Mutations in a nanobody designed against ribosomal protein bL9

The target was large ribosomal subunit protein bL9 from Bacillota: MKVILLQDVKGSGKKGDIIEAANGFAQNYLIKRGLAKPADAQGMAESAAKKQAADFHRAETLKANAALKKELDGKDVTLTVKTGENGKFFGSITNKEVGDRLSELGYDIDKKKISIPAIKEPGRYSATIRISAEETAKITVIVLAKVG

The starting binder was a nanobody: QVQLVESGGGSVQAGGSLRLSCAASGSTSSIKYMGWFRQAPGKEREGVAALKTSDGKTYYADSVKGRFTVSLDNAKNTVYLQMNSLKPEDTALYYCAAATEEIMGPLGPEYYSYWGQGTQVTVSA

Predicted structure:
């Protein structure tokens, strides 16, 4: 018989889940002890709506991640860095500077998701952006010196 | 659960200014980004400007940088788009949008779940 759990039940599910349980277990343990109630039409509809909303959200997230990867993969990102009187960089260029530049380009990417070695001279460098647990994008960071 | 109503559209000559408003109602405390988008006839909807509500950080399309400013009045749950130095190319239906989740592309329309009905902006040569 189908029942709606009124609290988390180890081995059966979480509060609010609709589960199929053997009639004896459902009647004599789950329902009798107040751990579940018989699934009515409203409870069934609420559970289906919750699942549908979760599935929609997951699908939208996957589409957004794929679109971002497509937009970022292979993108050139240019940084112009002022040099001191001796022509050397003040320190190095890191994921912080890359993140700041991406923000100017319209991306809100946490610097912790940007992987690039410390850059101490002009050149072209590869950076990796972690979009999700499963997806990354690769950009080219072009560092130019501005004498100033 | 979020309702968005735009206002402030209209006709203006090139070089003029307009200020768009977008009032949010409903579950407004869940909004993490508010953005302005536009769609010209025969073109796809494109991001114009966006604002992150937690820290006020703003994002702009290259085509509008220096001319448009997005701002938020938290007390009124209203986002504004100040459009200066308008060009005929800015003619479009302008939409307000809201996102309730963390997003990485604030100018991408695909990240936004709530949309207003749009307000027309027409710029004459």
């Amino acid at each position: 018989m189908k029942v709606i759990l009124l609290q988390d039940v180890k081995g059966s599910g979480k509060k609010g889940d609709i589960i199929e349980a053997a009639n004896g277990f459902a009647q004599n343990y789950l329902i009798k002890r107040g751990l579940a109630k018989p699934a009515d039409a409203q409870g069934m509809a609420e559970s289906a709506a919750k699942k549908q909303a979760a599935d929609f959200h997951r699908a939208e997230t996957l589409k957004a991640n794929a679109a971002l990867k497509k937009e970022l993969d292979g993108k050139d990102v240019t940084l112009t860095v002022k040099t001191g009187e001796n022509g050397k960089f003040f320190g190095s260029i890191t994921n912080k500077e890359v993140g700041d530049r991406l923000s100017e380009l319209g991306y809100d990417i946490d610097k912790k998701k940007i992987s690039i070695p410390a850059i101490k001279e002009p050149g072209r460098y590869s950076a990796t952006i972690r979009i999700s647990a499963e997806e990354t994008a690769k950009i080219t960071v072009i560092v130019l010196a501005k004498v100033g | 659960q979020v309702q968005l109503v735009e206002s402030g559209g209209g006709s203006v000559q090139a070089g003029g200014s307009l200020r768009l408003s977008c009032a949010a109602s409903g579950s407004t405390s869940s909004i993490k980004y508010m953005g302005w988008f536009r769609q010209a006839p025969g073109k796809e909807r494109e991001g114009v400007a966006a604002l992150k509500t937690s820290d006020g950080k703003t994002y702009y399309a290259d085509s509008v940088k220096g001319r448009f400013t997005v701002s938020l009045d938290n007390a009124k749950n209203t986002v504004y788009l100040q459009m200066n130095s308008l060009k005929p190319e800015d003619t479009a239906l302008y939409y307000c949008a809201a996102a309730t989740e963390e997003i990485m592309g604030p100018l991408g329309p695909e990240y936004y779940s709530y949309w207003g009905q749009g307000t027309q902006v027409t710029v004459s040569a």

The site comprised a helical face of the target, including H57, A64 and L68, and a nearby loop from G106 to D110. Nanobody numbering is sequential along the chain. All structures and binding changes were computed, and none was measured experimentally. Each variant was compared with the reference, the best design up to that point.

The first variant combined M to Q at position 104 with L to I at position 107, both in CDR3. M104 had packed against target L68, I109 and I131 and formed a backbone hydrogen bond with D108, while L107 grazed target G106. Predicted affinity fell. No reliable pose emerged, and the two effects could not be separated.

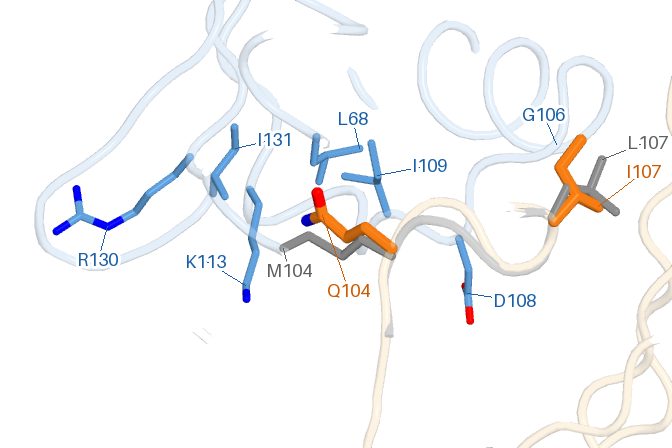
M to Q at 104 and L to I at 107, overlaid on the reference pose near target L68, D108 and I109, with old side chains gray, new ones orange and target residues blue. Each close-up shows one of several predicted models, with close polar atoms joined by dashes; the description keeps to bonds found in a majority of the models.

M to L at position 104 altered the same nonpolar contact on its own. Predicted affinity dropped, and the binding mode was uncertain. Hydrophobic character alone was apparently insufficient here.

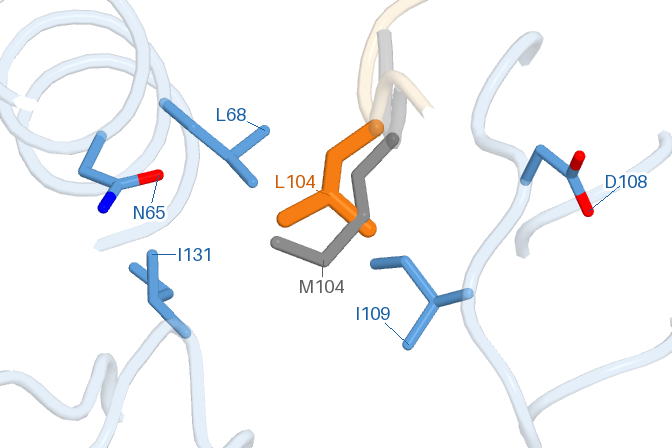
M to L at 104, overlaid on the reference pose beside target L68, I109 and I131.

Next, Y to S at position 59 was paired with E to K at position 101. Y59, in CDR2, had lain against target G106, Y107 and D108, hydrogen bonding to the last, and E101 had hydrogen bonded to target H57. The pair lowered predicted affinity and left no dependable pose. Either the lost ring or the reversed charge could have been responsible.

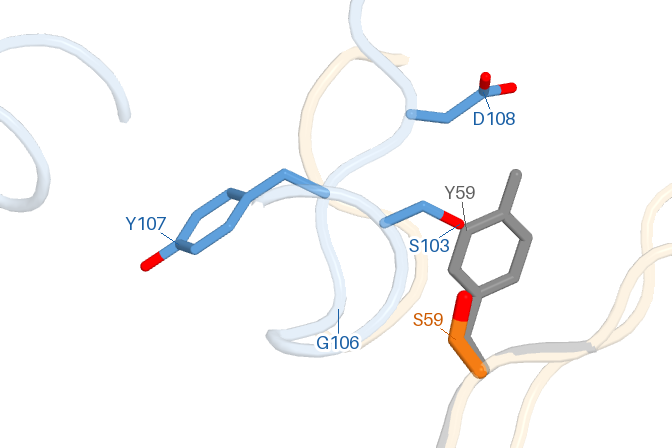
Y to S at 59, overlaid on the reference pose beside target G106, Y107 and D108.

Y to L at position 33 was tested with L to R at position 107. Y33, in CDR1, had packed and hydrogen bonded against target D108, whereas L107 made only marginal contact. Predicted affinity declined, with no clear placement of the binder. Leucine cannot replace the tyrosine's hydrogen bond, although the arginine may also have contributed.

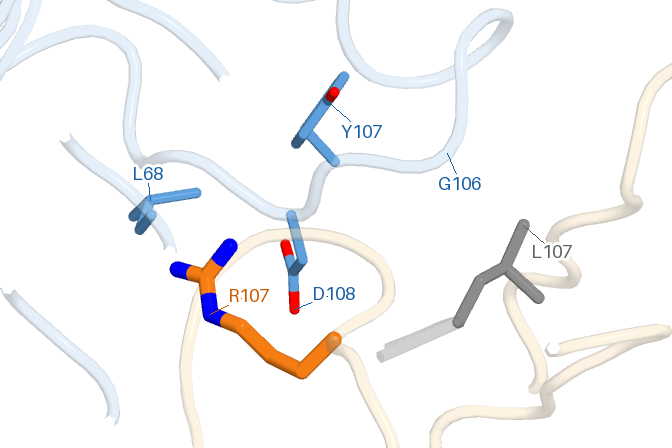
L to R at 107, overlaid on the reference pose near target G106 and Y107.

G to Q at position 105 added a side chain where CDR3 had only brushed target G106. Predicted affinity was essentially unchanged, and the mutation was not retained. Q105 packed against target L68 and Y107 and hydrogen bonded to E71, but binder Y59 and P106 lost their packing on Y107, perhaps cancelling the gain.

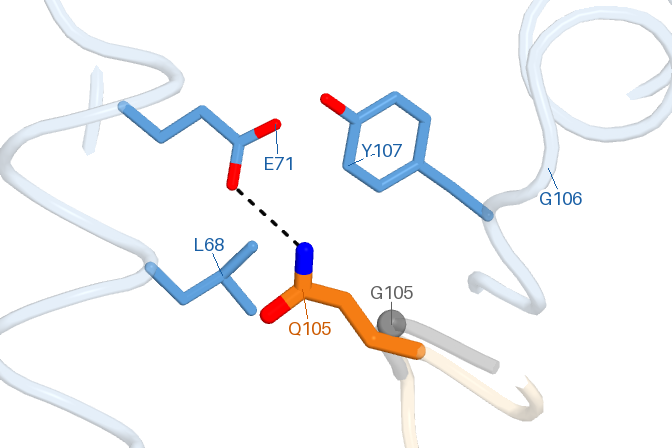
G to Q at 105, with target L68, E71 and Y107.

Y to N at position 33 replaced only the ring that met target D108. Predicted affinity fell, and the complex could not be modelled with confidence. Asparagine can donate a hydrogen bond but, like leucine, probably lacked the reach and flat surface of tyrosine.

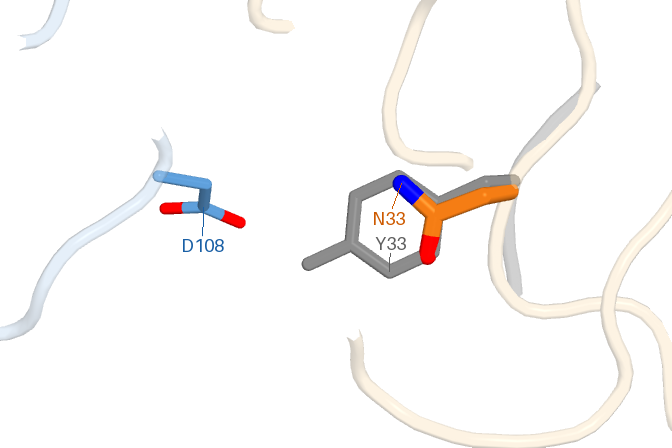
Y to N at 33, overlaid on the reference pose beside target D108.

Another variant joined Y to H at position 59, against the target loop, with L to I at position 107, at its edge. The result was lower predicted affinity and an unresolved pose. The shorter ring may have missed target D108, but neither mutation was isolated.

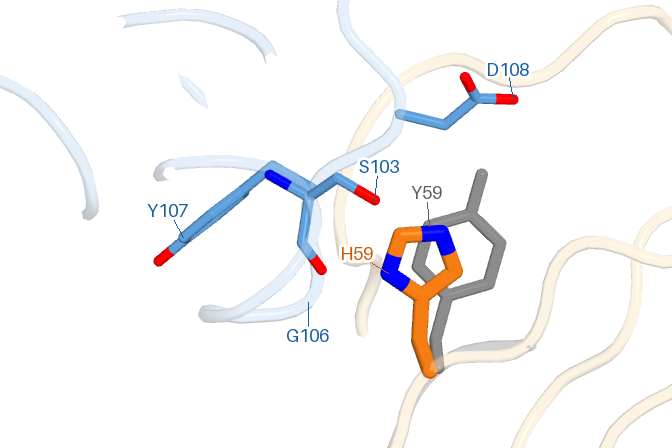
Y to H at 59, overlaid on the reference pose beside target G106, Y107 and D108.

K to R at position 52 was combined with I to N at position 103. K52, in CDR2, had formed a salt bridge with target D108, which I103 scarcely contacted. Predicted affinity rose sharply, and this variant became the reference. R52 kept the bridge and N103 remained peripheral. Elsewhere, binder E102 gained a salt bridge with target K113, and binder L107 packed against G106. Binder Y111 traded its hydrogen bond to the target A64 backbone for one to N65, and Y59 lost its packing on target Y107. These changes suggested that CDR3 had settled differently.

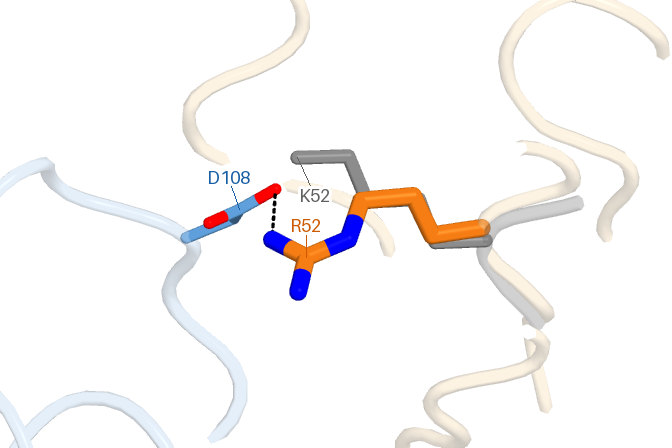
K to R at 52, with target D108.

On this reference, M to Q at position 104 was tested alone, with the methionine still lying against target L68, I109 and I131. Predicted affinity fell steeply, and no credible pose remained. A polar amide was probably ill suited to these nonpolar surroundings.

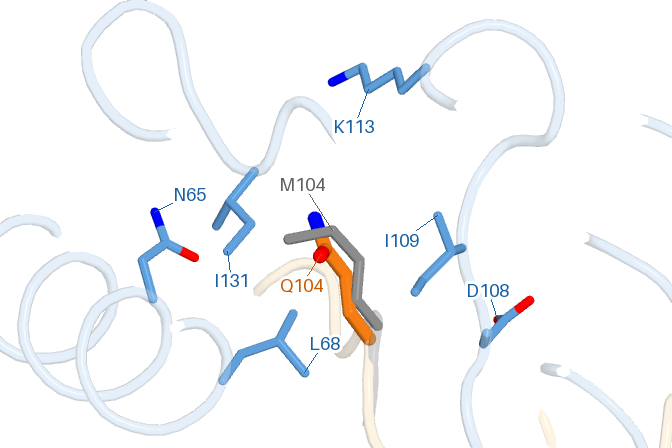
M to Q at 104, with target L68, I109 and I131.

Y to I at position 59 removed the ring that packed against target G106 and D108 and hydrogen bonded to the latter. A large fall in predicted affinity followed, without a trustworthy pose. Together with the serine and histidine variants, this suggested a need for both the length and the hydroxyl of tyrosine.

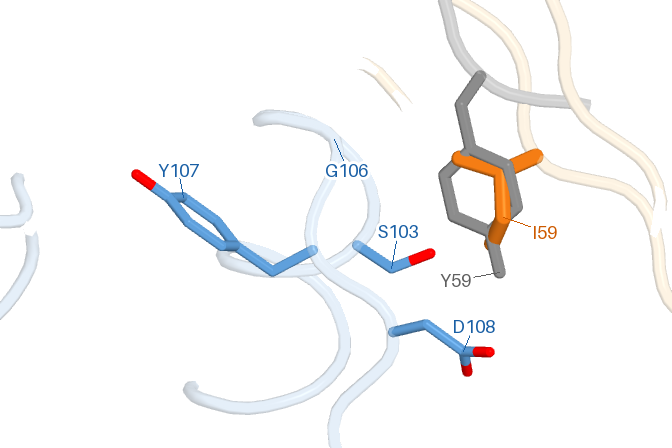
Y to I at 59, with target G106, Y107 and D108.

N to I at position 103 restored the starting residue at a site of minimal contact with target D108, leaving R52 in place. Predicted affinity dropped greatly, and the pose became uncertain. R52 alone therefore did not account for the earlier gain. Direct contacts did not explain the need for asparagine, which may have shaped the CDR3 loop.

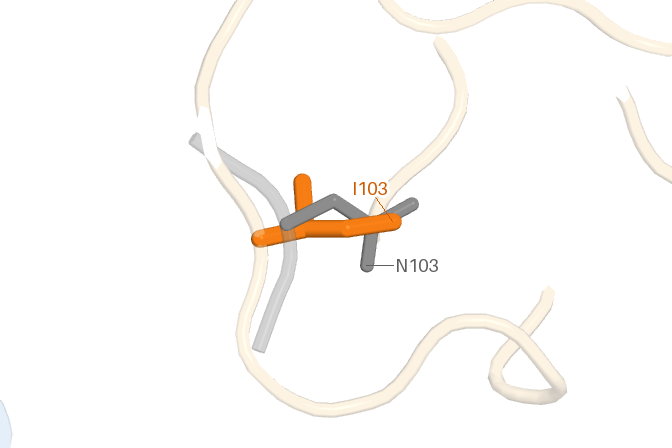
N to I at 103, overlaid on the reference pose, with no target residue close enough to draw.

M to H at position 104 put a ring in place of the flexible chain beside target L68, I109 and I131. Predicted affinity was much lower, with no well-defined complex. As with glutamine, polarity was a plausible cause, possibly compounded by shape.

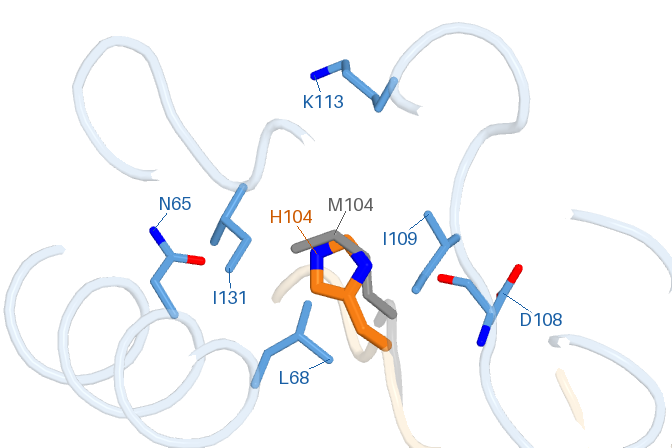
M to H at 104, with target L68, I109 and I131.

Y to S at position 111 shortened a CDR3 residue that had packed against target A64 and L68 and hydrogen bonded to N65. The mutation caused a steep decline in predicted affinity, and no pose was convincing. Serine was presumably too small to cover this part of the helix.

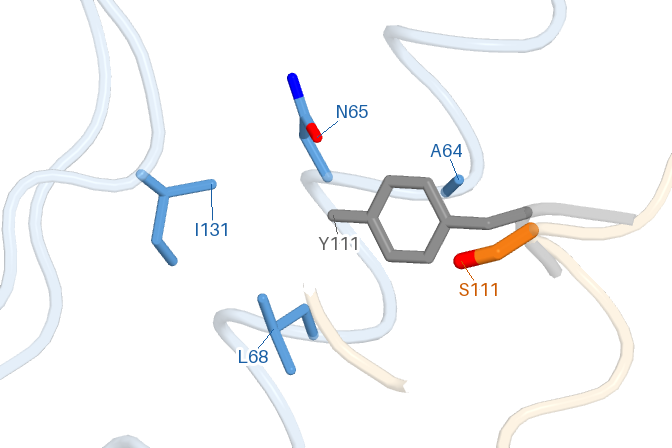
Y to S at 111, with target A64, N65 and L68.

M to I at position 104 placed a branched side chain where methionine met target L68, I109 and I131. Predicted affinity rose, and the mutation was carried forward. The pose shifted, and I104 kept the backbone hydrogen bond to target D108 but not the nonpolar packing. Binder E101 gained a hydrogen bond to target T61 and packing on T61 and A64. The salt bridge to target K113 was lost, as was packing by Y59 on target G106 and by P106 on target Y107. Isoleucine branches next to the backbone, unlike leucine, glutamine or histidine, and may have favored an extended conformation for pairing with D108. Leucine, however, had been tested on a different reference.

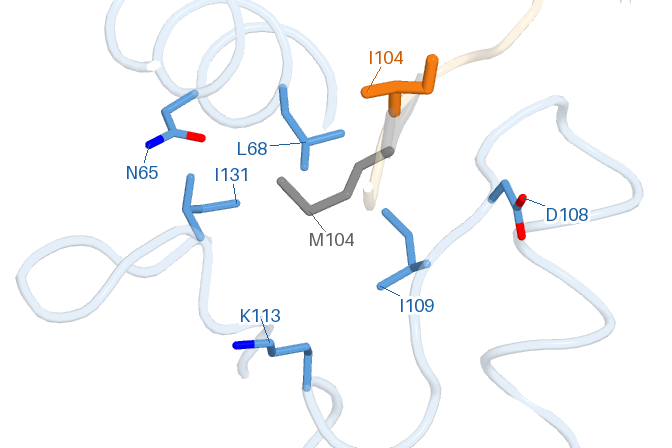
M to I at 104, with target L68, D108, I109 and I131.

G to R at position 105 replaced a glycine in slight contact with target G106 and Y107. Predicted affinity increased, making this variant the reference. R105 packed against target Y107 and E71 and formed a salt bridge with E71. Neutral glutamine had reached the same glutamate without benefit, so the charge probably mattered, although the background also differed.

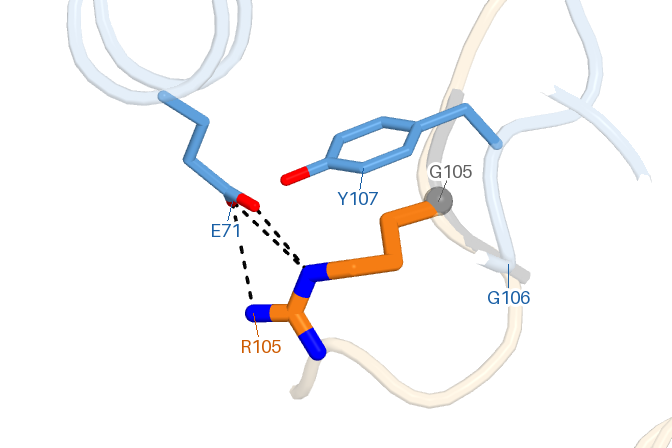
G to R at 105, with target E71, G106 and Y107.

S to Y at position 113 enlarged a binder residue that had packed against target F56 and E60 and hydrogen bonded to E60. Predicted affinity fell, and the reference was retained. The tyrosine extended the packing to target K63, while the hydrogen bond to E60 passed to binder Y114. Binder Y111 lost its packing on target A64 and its hydrogen bond to the L68 backbone, suggesting that the added bulk displaced it.

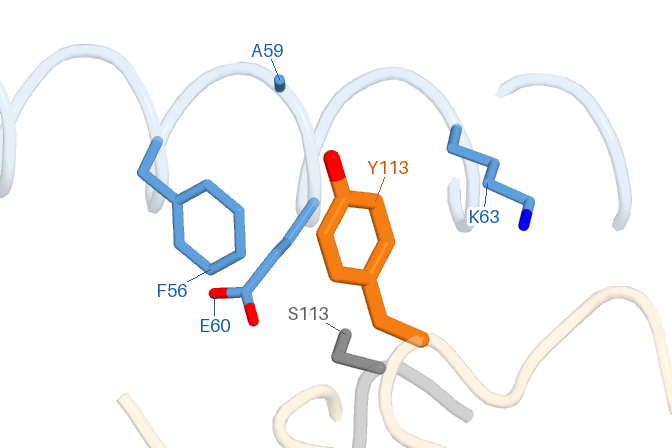
S to Y at 113, with target F56, E60 and K63.

The best design carried R52, N103, I104 and R105, with a confidently modelled interface and far higher predicted affinity than the start: QVQLVESGGGSVQAGGSLRLSCAASGSTSSIKYMGWFRQAPGKEREGVAALRTSDGKTYYADSVKGRFTVSLDNAKNTVYLQMNSLKPEDTALYYCAAATEENIRPLGPEYYSYWGQGTQVTVSA

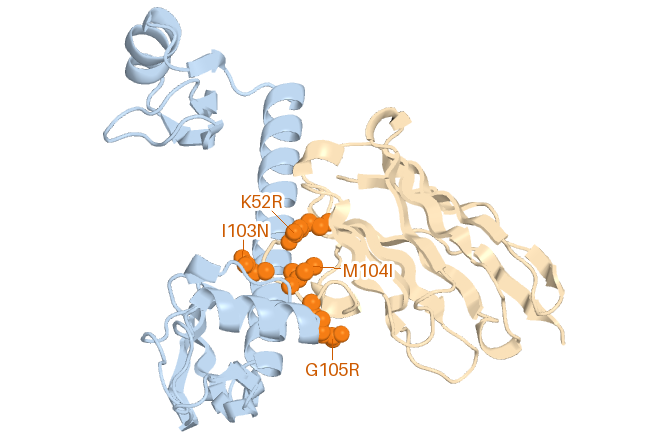
The final complex, with the target pale blue, the binder pale orange and side chains that differ from the start as orange spheres.

Overall, the predictions favored a binder that surrounded target D108, with tyrosines at positions 33 and 59 supplying hydrogen bonds, a positive side chain at 52 and backbone pairing at 104. In CDR3 they favored isoleucine at 104, arginine at 105 opposite target E71, and asparagine at 103, which in the final model hydrogen bonded to the target D110 backbone. Along the target helix, they favored tyrosine at 111 over A64, A67 and L68, and a small polar residue at 113 beside E60. They disfavored smaller replacements for these tyrosines, isoleucine at 103, glutamine, histidine or leucine at 104, and a bulky ring at 113.